Designing a minibinder against an MmcQ/YjbR family protein

The target is an MmcQ/YjbR family DNA-binding protein from Actinomycetes.

Target sequence: MSAAGDRLQDTARKTALSLPDVSHSRPFTPRLDVYKVADKVFLIVTDDPDEQIITVKCEPEHARALERGYASITPGRYLDKRHWISLGPGRGITKQLINDAVEHSYDLVVDG

Starting binder sequence: NGLTLEEIREAFEKIYEDFVEEVERVGEPEHEKVLIKAMKRLAKLFEELVEEGYDDEEVQDIYDDVLNMVFKYAEQ

Every structure here is predicted, and every statement about binding is inferred from those models rather than measured.

The starting binder is our template, the design that each swap is made on and compared with until a better one replaces it. The first candidate is E32L, at a helix 2 glutamate that rests on target T29 and forms a salt bridge with R31. The modelled interface deteriorates. Leucine touches target T29, R31 and L32, but that packing apparently cannot make up for the lost charge pair.

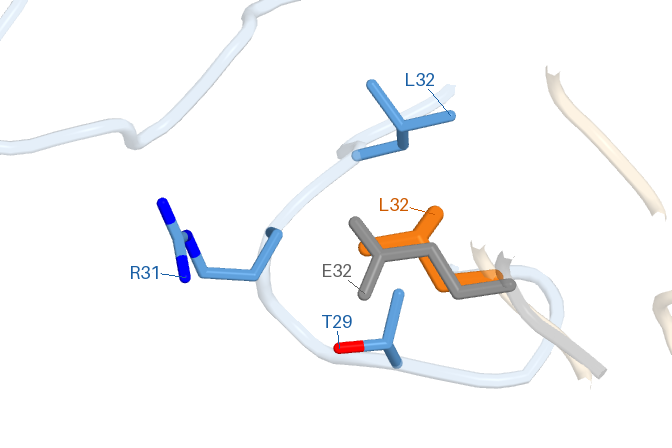
E32L beside target T29, R31 and L32, with the old side chain in gray, the new one in orange and target residues in blue. Each close-up shows one of several predicted models, with close polar atoms joined by dashes; only those that persist from model to model count as bonds in the text.

E47K reverses the charge of a helix 2 residue that lies against target K81 and hydrogen-bonds to its backbone. The modelled interface is essentially unchanged, and the template stays. The new lysine finds no lasting partner, which suggests that the K81 contact contributes little.

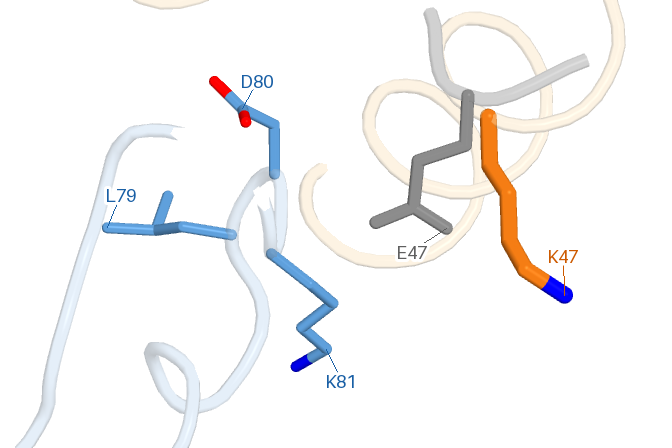
E47K with target L79, D80 and K81.

In helix 3, Y63F removes the hydroxyl from a tyrosine that sits against target D80 and hydrogen-bonds to its backbone. Here the modelled interface deteriorates sharply. Phenylalanine still meets target D80 and also touches L79, so the missing hydrogen bond is the likely cause.

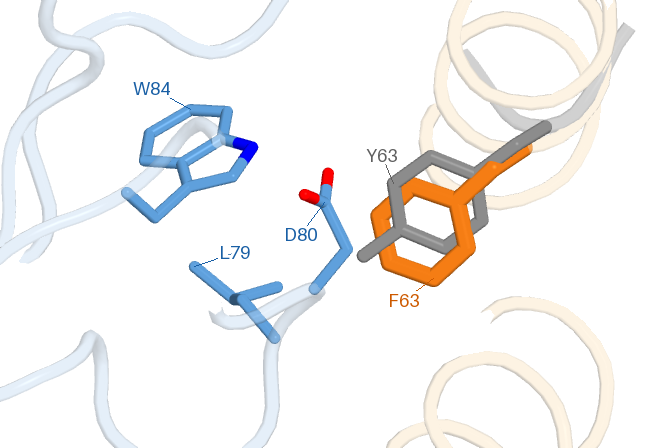
Y63F with target L79, D80 and W84.

F71Y adds a hydroxyl to a helix 3 ring nestled among target P27, V34 and V41. The modelled interface deteriorates. Of those partners, tyrosine keeps only V41, probably because its polar tip is poorly accommodated in this nonpolar patch.

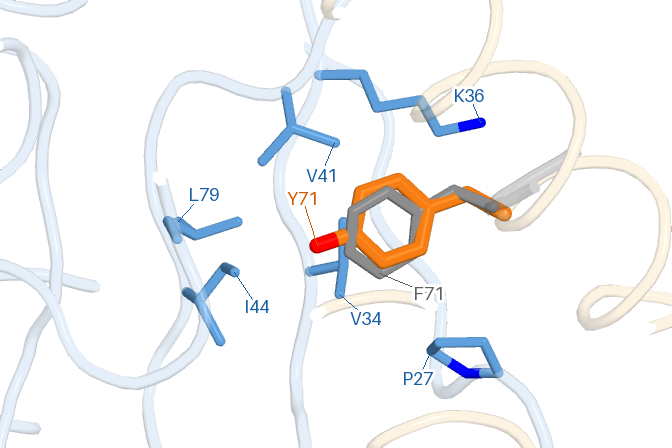
F71Y among target P27, V34, V41 and their neighbours.

Y63H returns to the tyrosine bonded to the backbone of target D80, and the modelled interface deteriorates. Histidine only grazes D80. It can donate a hydrogen bond but is presumably too short to do so here, so both swaps at this position point to the reach of the tyrosine hydroxyl.

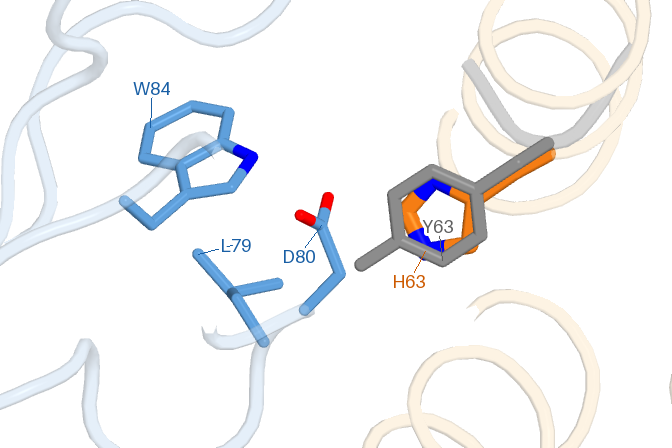
Y63H with target L79, D80 and W84.

Near the binder's C terminus, E75W replaces a loop glutamate that hydrogen-bonds to target S25, touches P27 and pairs with K36. The result is a large deterioration of the modelled interface. Tryptophan lies along target H24, S25 and K36 without the hydrogen bond or salt bridge, and its bulk seems a poor substitute for them.

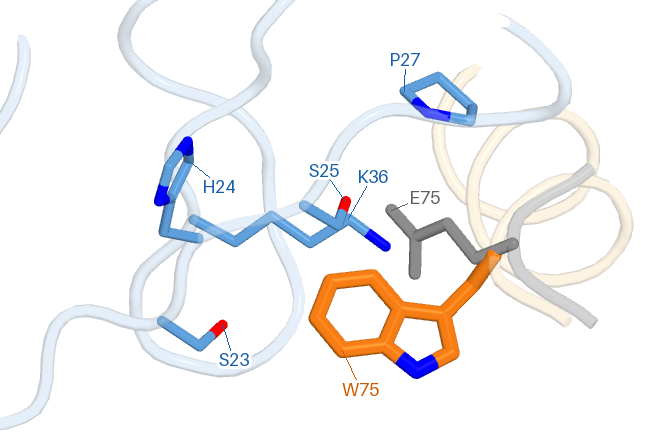
E75W near target H24, S25, P27 and K36.

F46H alters a helix 2 ring that contacts target D80, R82 and H83. The modelled interface improves, and this candidate becomes the template. Histidine stays against D80 and now hydrogen-bonds to it, while binder E47 lets go of target K81. A polar ring plausibly suits this charged loop better than a purely hydrophobic one.

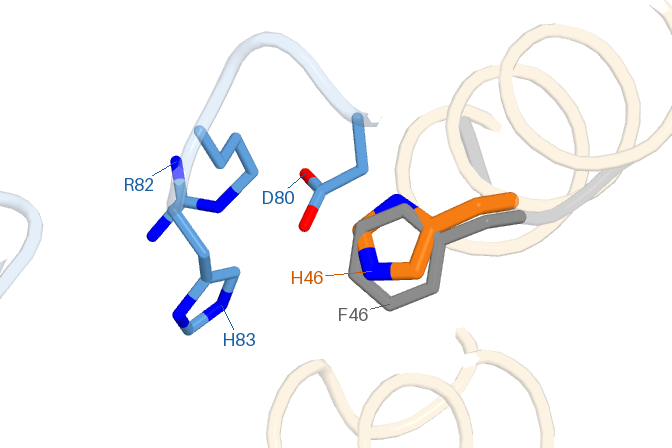
F46H with target D80, R82 and H83.

D64F replaces the helix 3 aspartate that forms a salt bridge with target K57. With this swap the modelled interface improves, so the template now carries F46H/D64F. The salt bridge is gone, but the ring settles against target K40, V41, W84 and V109. Covering that largely nonpolar surface probably outweighs the charge pair.

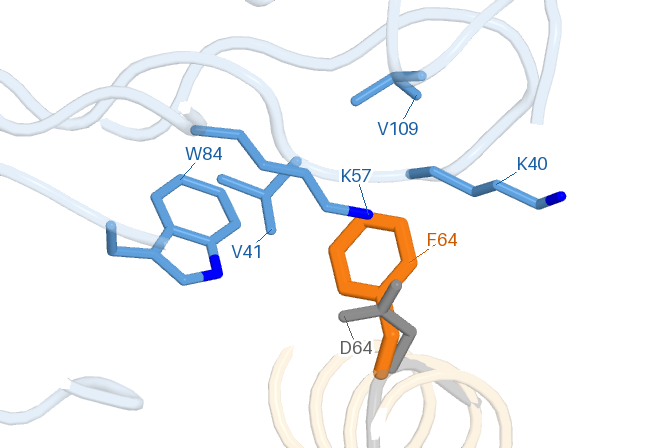
D64F among target K40, V41, K57, W84 and V109.

E75R puts a positive charge in place of the loop glutamate that engages target S25 and K36. The modelled interface deteriorates. Arginine still touches S25 but loses the hydrogen bond, and it likely repels the nearby K36. Binder H46 and D56 also lose their hold on target R82.

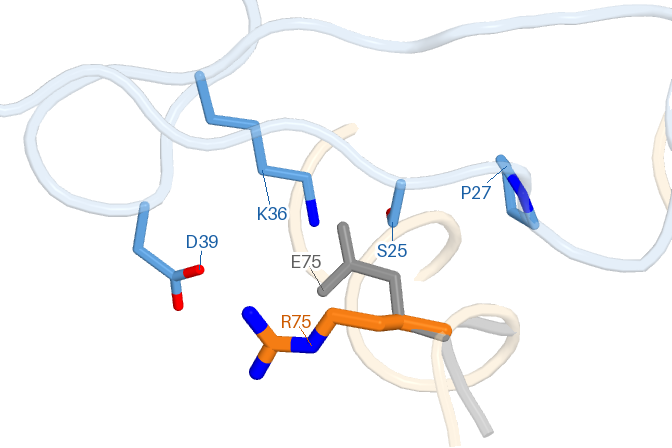
E75R near target S25, P27, K36 and D39.

A43L enlarges a helix 2 alanine that sits against target L79. This time the modelled interface deteriorates severely. Leucine reaches target Y78 as well as L79, but binder H46 loses contact with target R82, and binder D56 loses its hydrogen bond to target H83. The larger side chain may wedge the helix away from this loop.

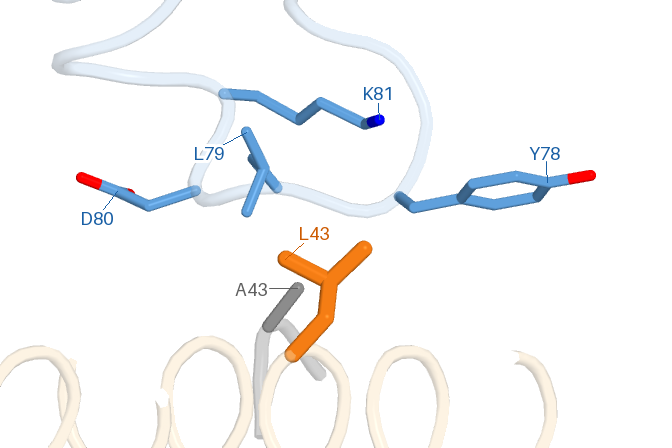
A43L against target Y78, L79, D80 and K81.

The next candidate, Q60L, changes a helix 3 glutamine that leans on target H83. The modelled interface deteriorates. Leucine keeps that contact, yet binder H46 loses its packing against target D80 and R82. A nonpolar residue may unsettle this polar cluster, though the link is indirect.

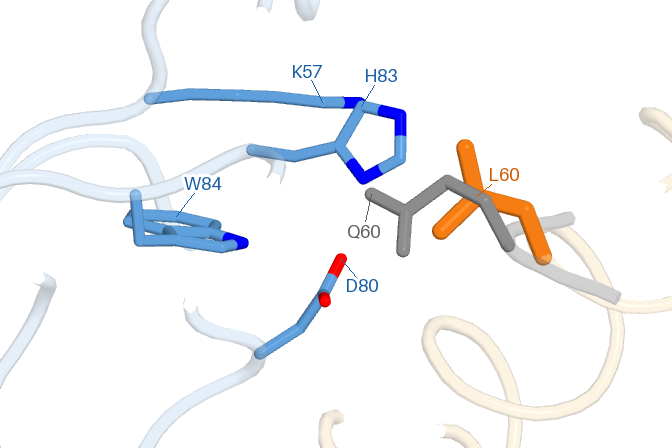
Q60L with target K57, D80, H83 and W84.

D56W exchanges a helix 3 aspartate that forms a salt bridge with target R82 and a hydrogen bond with H83. The swap makes the modelled interface deteriorate. Tryptophan rests on target P60 and H83 but reproduces neither polar interaction, which is the likely cost.

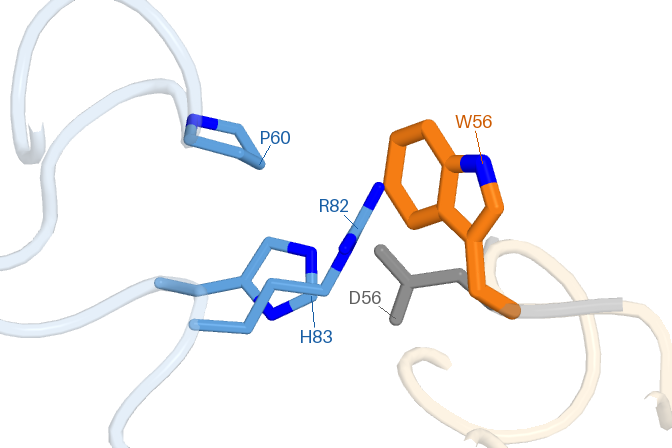
D56W beside target P60, R82 and H83.

I36Y introduces an aromatic ring where a helix 2 isoleucine touches target Y78. The modelled interface holds about level, and the swap is not kept. Tyrosine retains Y78 and adds target L32, a gain perhaps offset by binder E32 no longer lying against target R31.

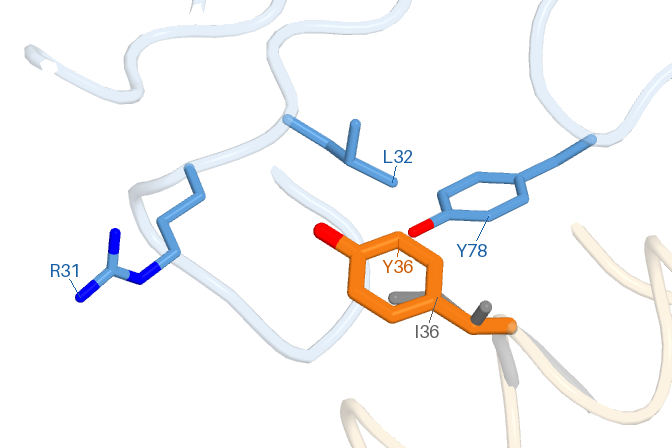
I36Y with target R31, L32 and Y78.

I36F replaces the same isoleucine, next to target Y78, with a ring lacking the hydroxyl. Little changes in the modelled interface, so the template keeps isoleucine. Phenylalanine makes the same contacts as tyrosine, suggesting that the site tolerates several large side chains and has no use for the hydroxyl.

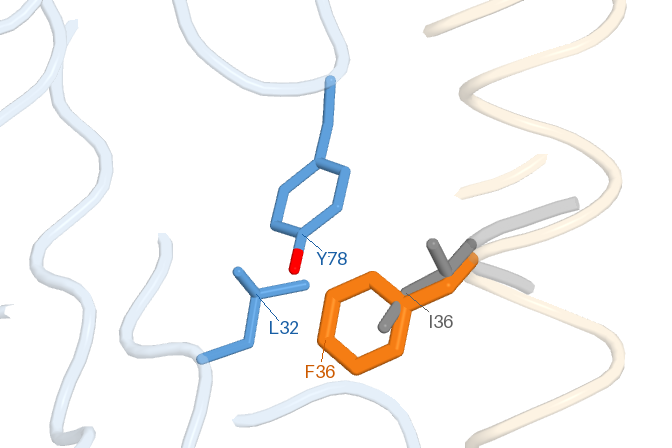
I36F with target L32 and Y78.

One turn along helix 2, M39Y replaces a methionine that also contacts target Y78. The modelled interface deteriorates. Tyrosine adds target L32, but binder F64 comes away from target V41. A rigid ring may fit here less easily than flexible methionine.

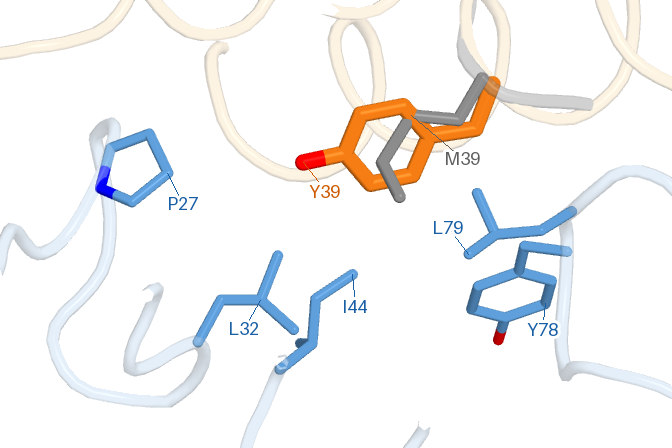
M39Y among target P27, L32, I44, Y78 and L79.

E75W comes up again, now on the F46H/D64F template, where the glutamate still bonds to target S25 and K36. The modelled interface deteriorates. In this setting tryptophan does hydrogen-bond to S25 and spreads over target P27, V34 and K36. The salt bridge, missing in every swap at this position, therefore looks like the important feature.

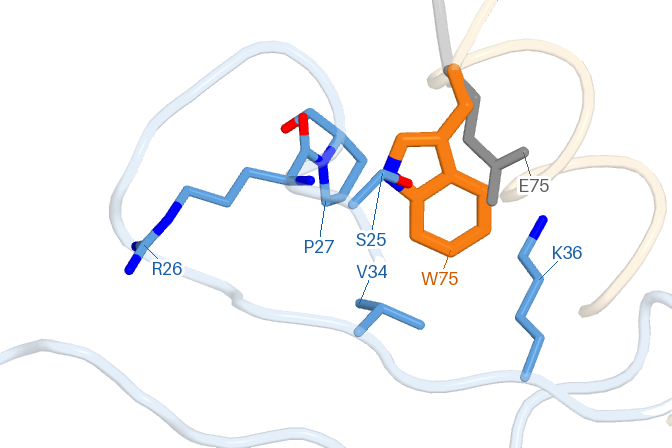
E75W near target S25, R26, P27, V34 and K36.

F64Q puts an amide in place of the ring that covers target K40, V41, W84 and V109. The modelled interface deteriorates steeply. Glutamine touches target K40 and hydrogen-bonds to K57 and the V41 backbone, but gives up W84 and V109. As with the original aspartate, polar contacts here seem worth less than nonpolar packing.

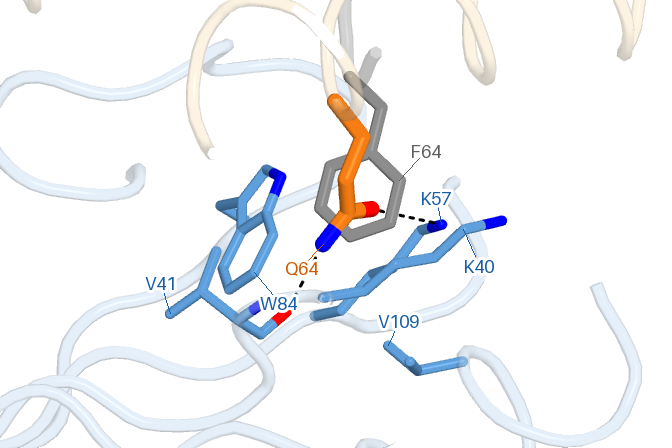
F64Q among target K40, V41, K57, W84 and V109.

N68D places a charge at a helix 3 asparagine that touches target K40 and hydrogen-bonds to the V41 backbone. In this candidate the modelled interface deteriorates. Aspartate gains a salt bridge to target K36, and binder D65 gains one to target K40, but the backbone bond disappears. The likely reason is that the asparagine amide can donate a hydrogen bond and a carboxylate cannot.

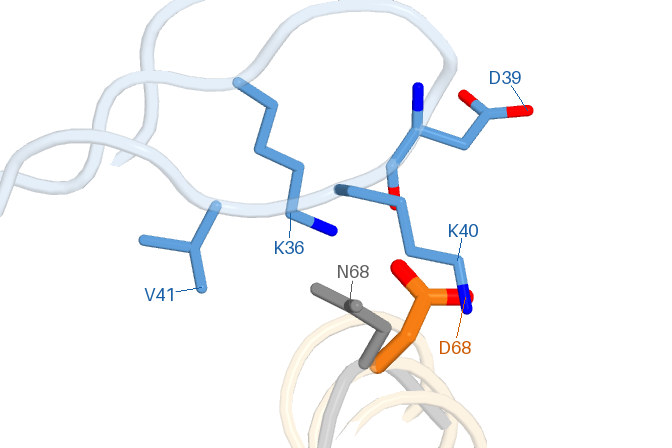
N68D with target K36, D39, K40 and V41.

The best design overall is F46H/D64F, whose modelled interface is confidently predicted and greatly improved over the start.

Final binder sequence: NGLTLEEIREAFEKIYEDFVEEVERVGEPEHEKVLIKAMKRLAKLHEELVEEGYDDEEVQDIYFDVLNMVFKYAEQ

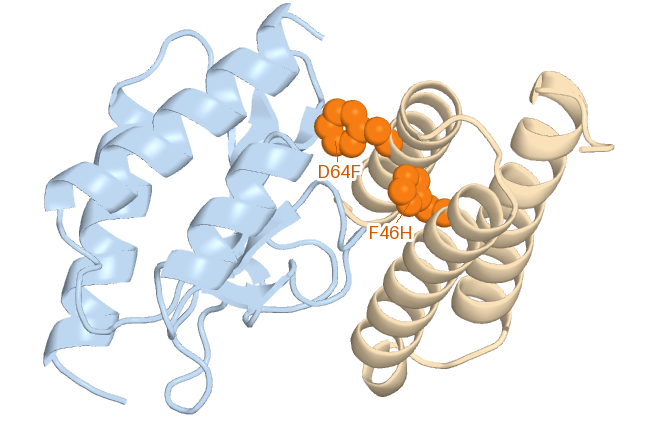
The final complex, with the target in pale blue, the binder in pale orange and the side chains changed by F46H/D64F as orange spheres.

The predictions favor a binder that covers this target's nonpolar surfaces with nonpolar side chains. Phenylalanine suits binder position 64, over target V41, W84 and V109, and position 71, over target P27, V34, V41 and I44. Binder I36 and M39 meet target Y78, with room for an aromatic ring at 36, while position 43 is best kept small against target L79. Binder F19, V23, H31, Y73 and A74 surround target F28, though no swap tests them.

Elsewhere the predictions favor precisely matched polar groups. On the binder these are histidine at 46 for target D80, tyrosine at 63 for the D80 backbone, asparagine at 68 for the target V41 backbone and glutamine at 60 beside target H83. Acidic residues at binder 32, 56 and 75 pair with target R31, R82 and K36, respectively. The models argue against trading those salt bridges for hydrophobic bulk, giving up the backbone hydrogen bonds from 63 and 68, crowding positions 39 and 43, or adding polarity at 64 and 71.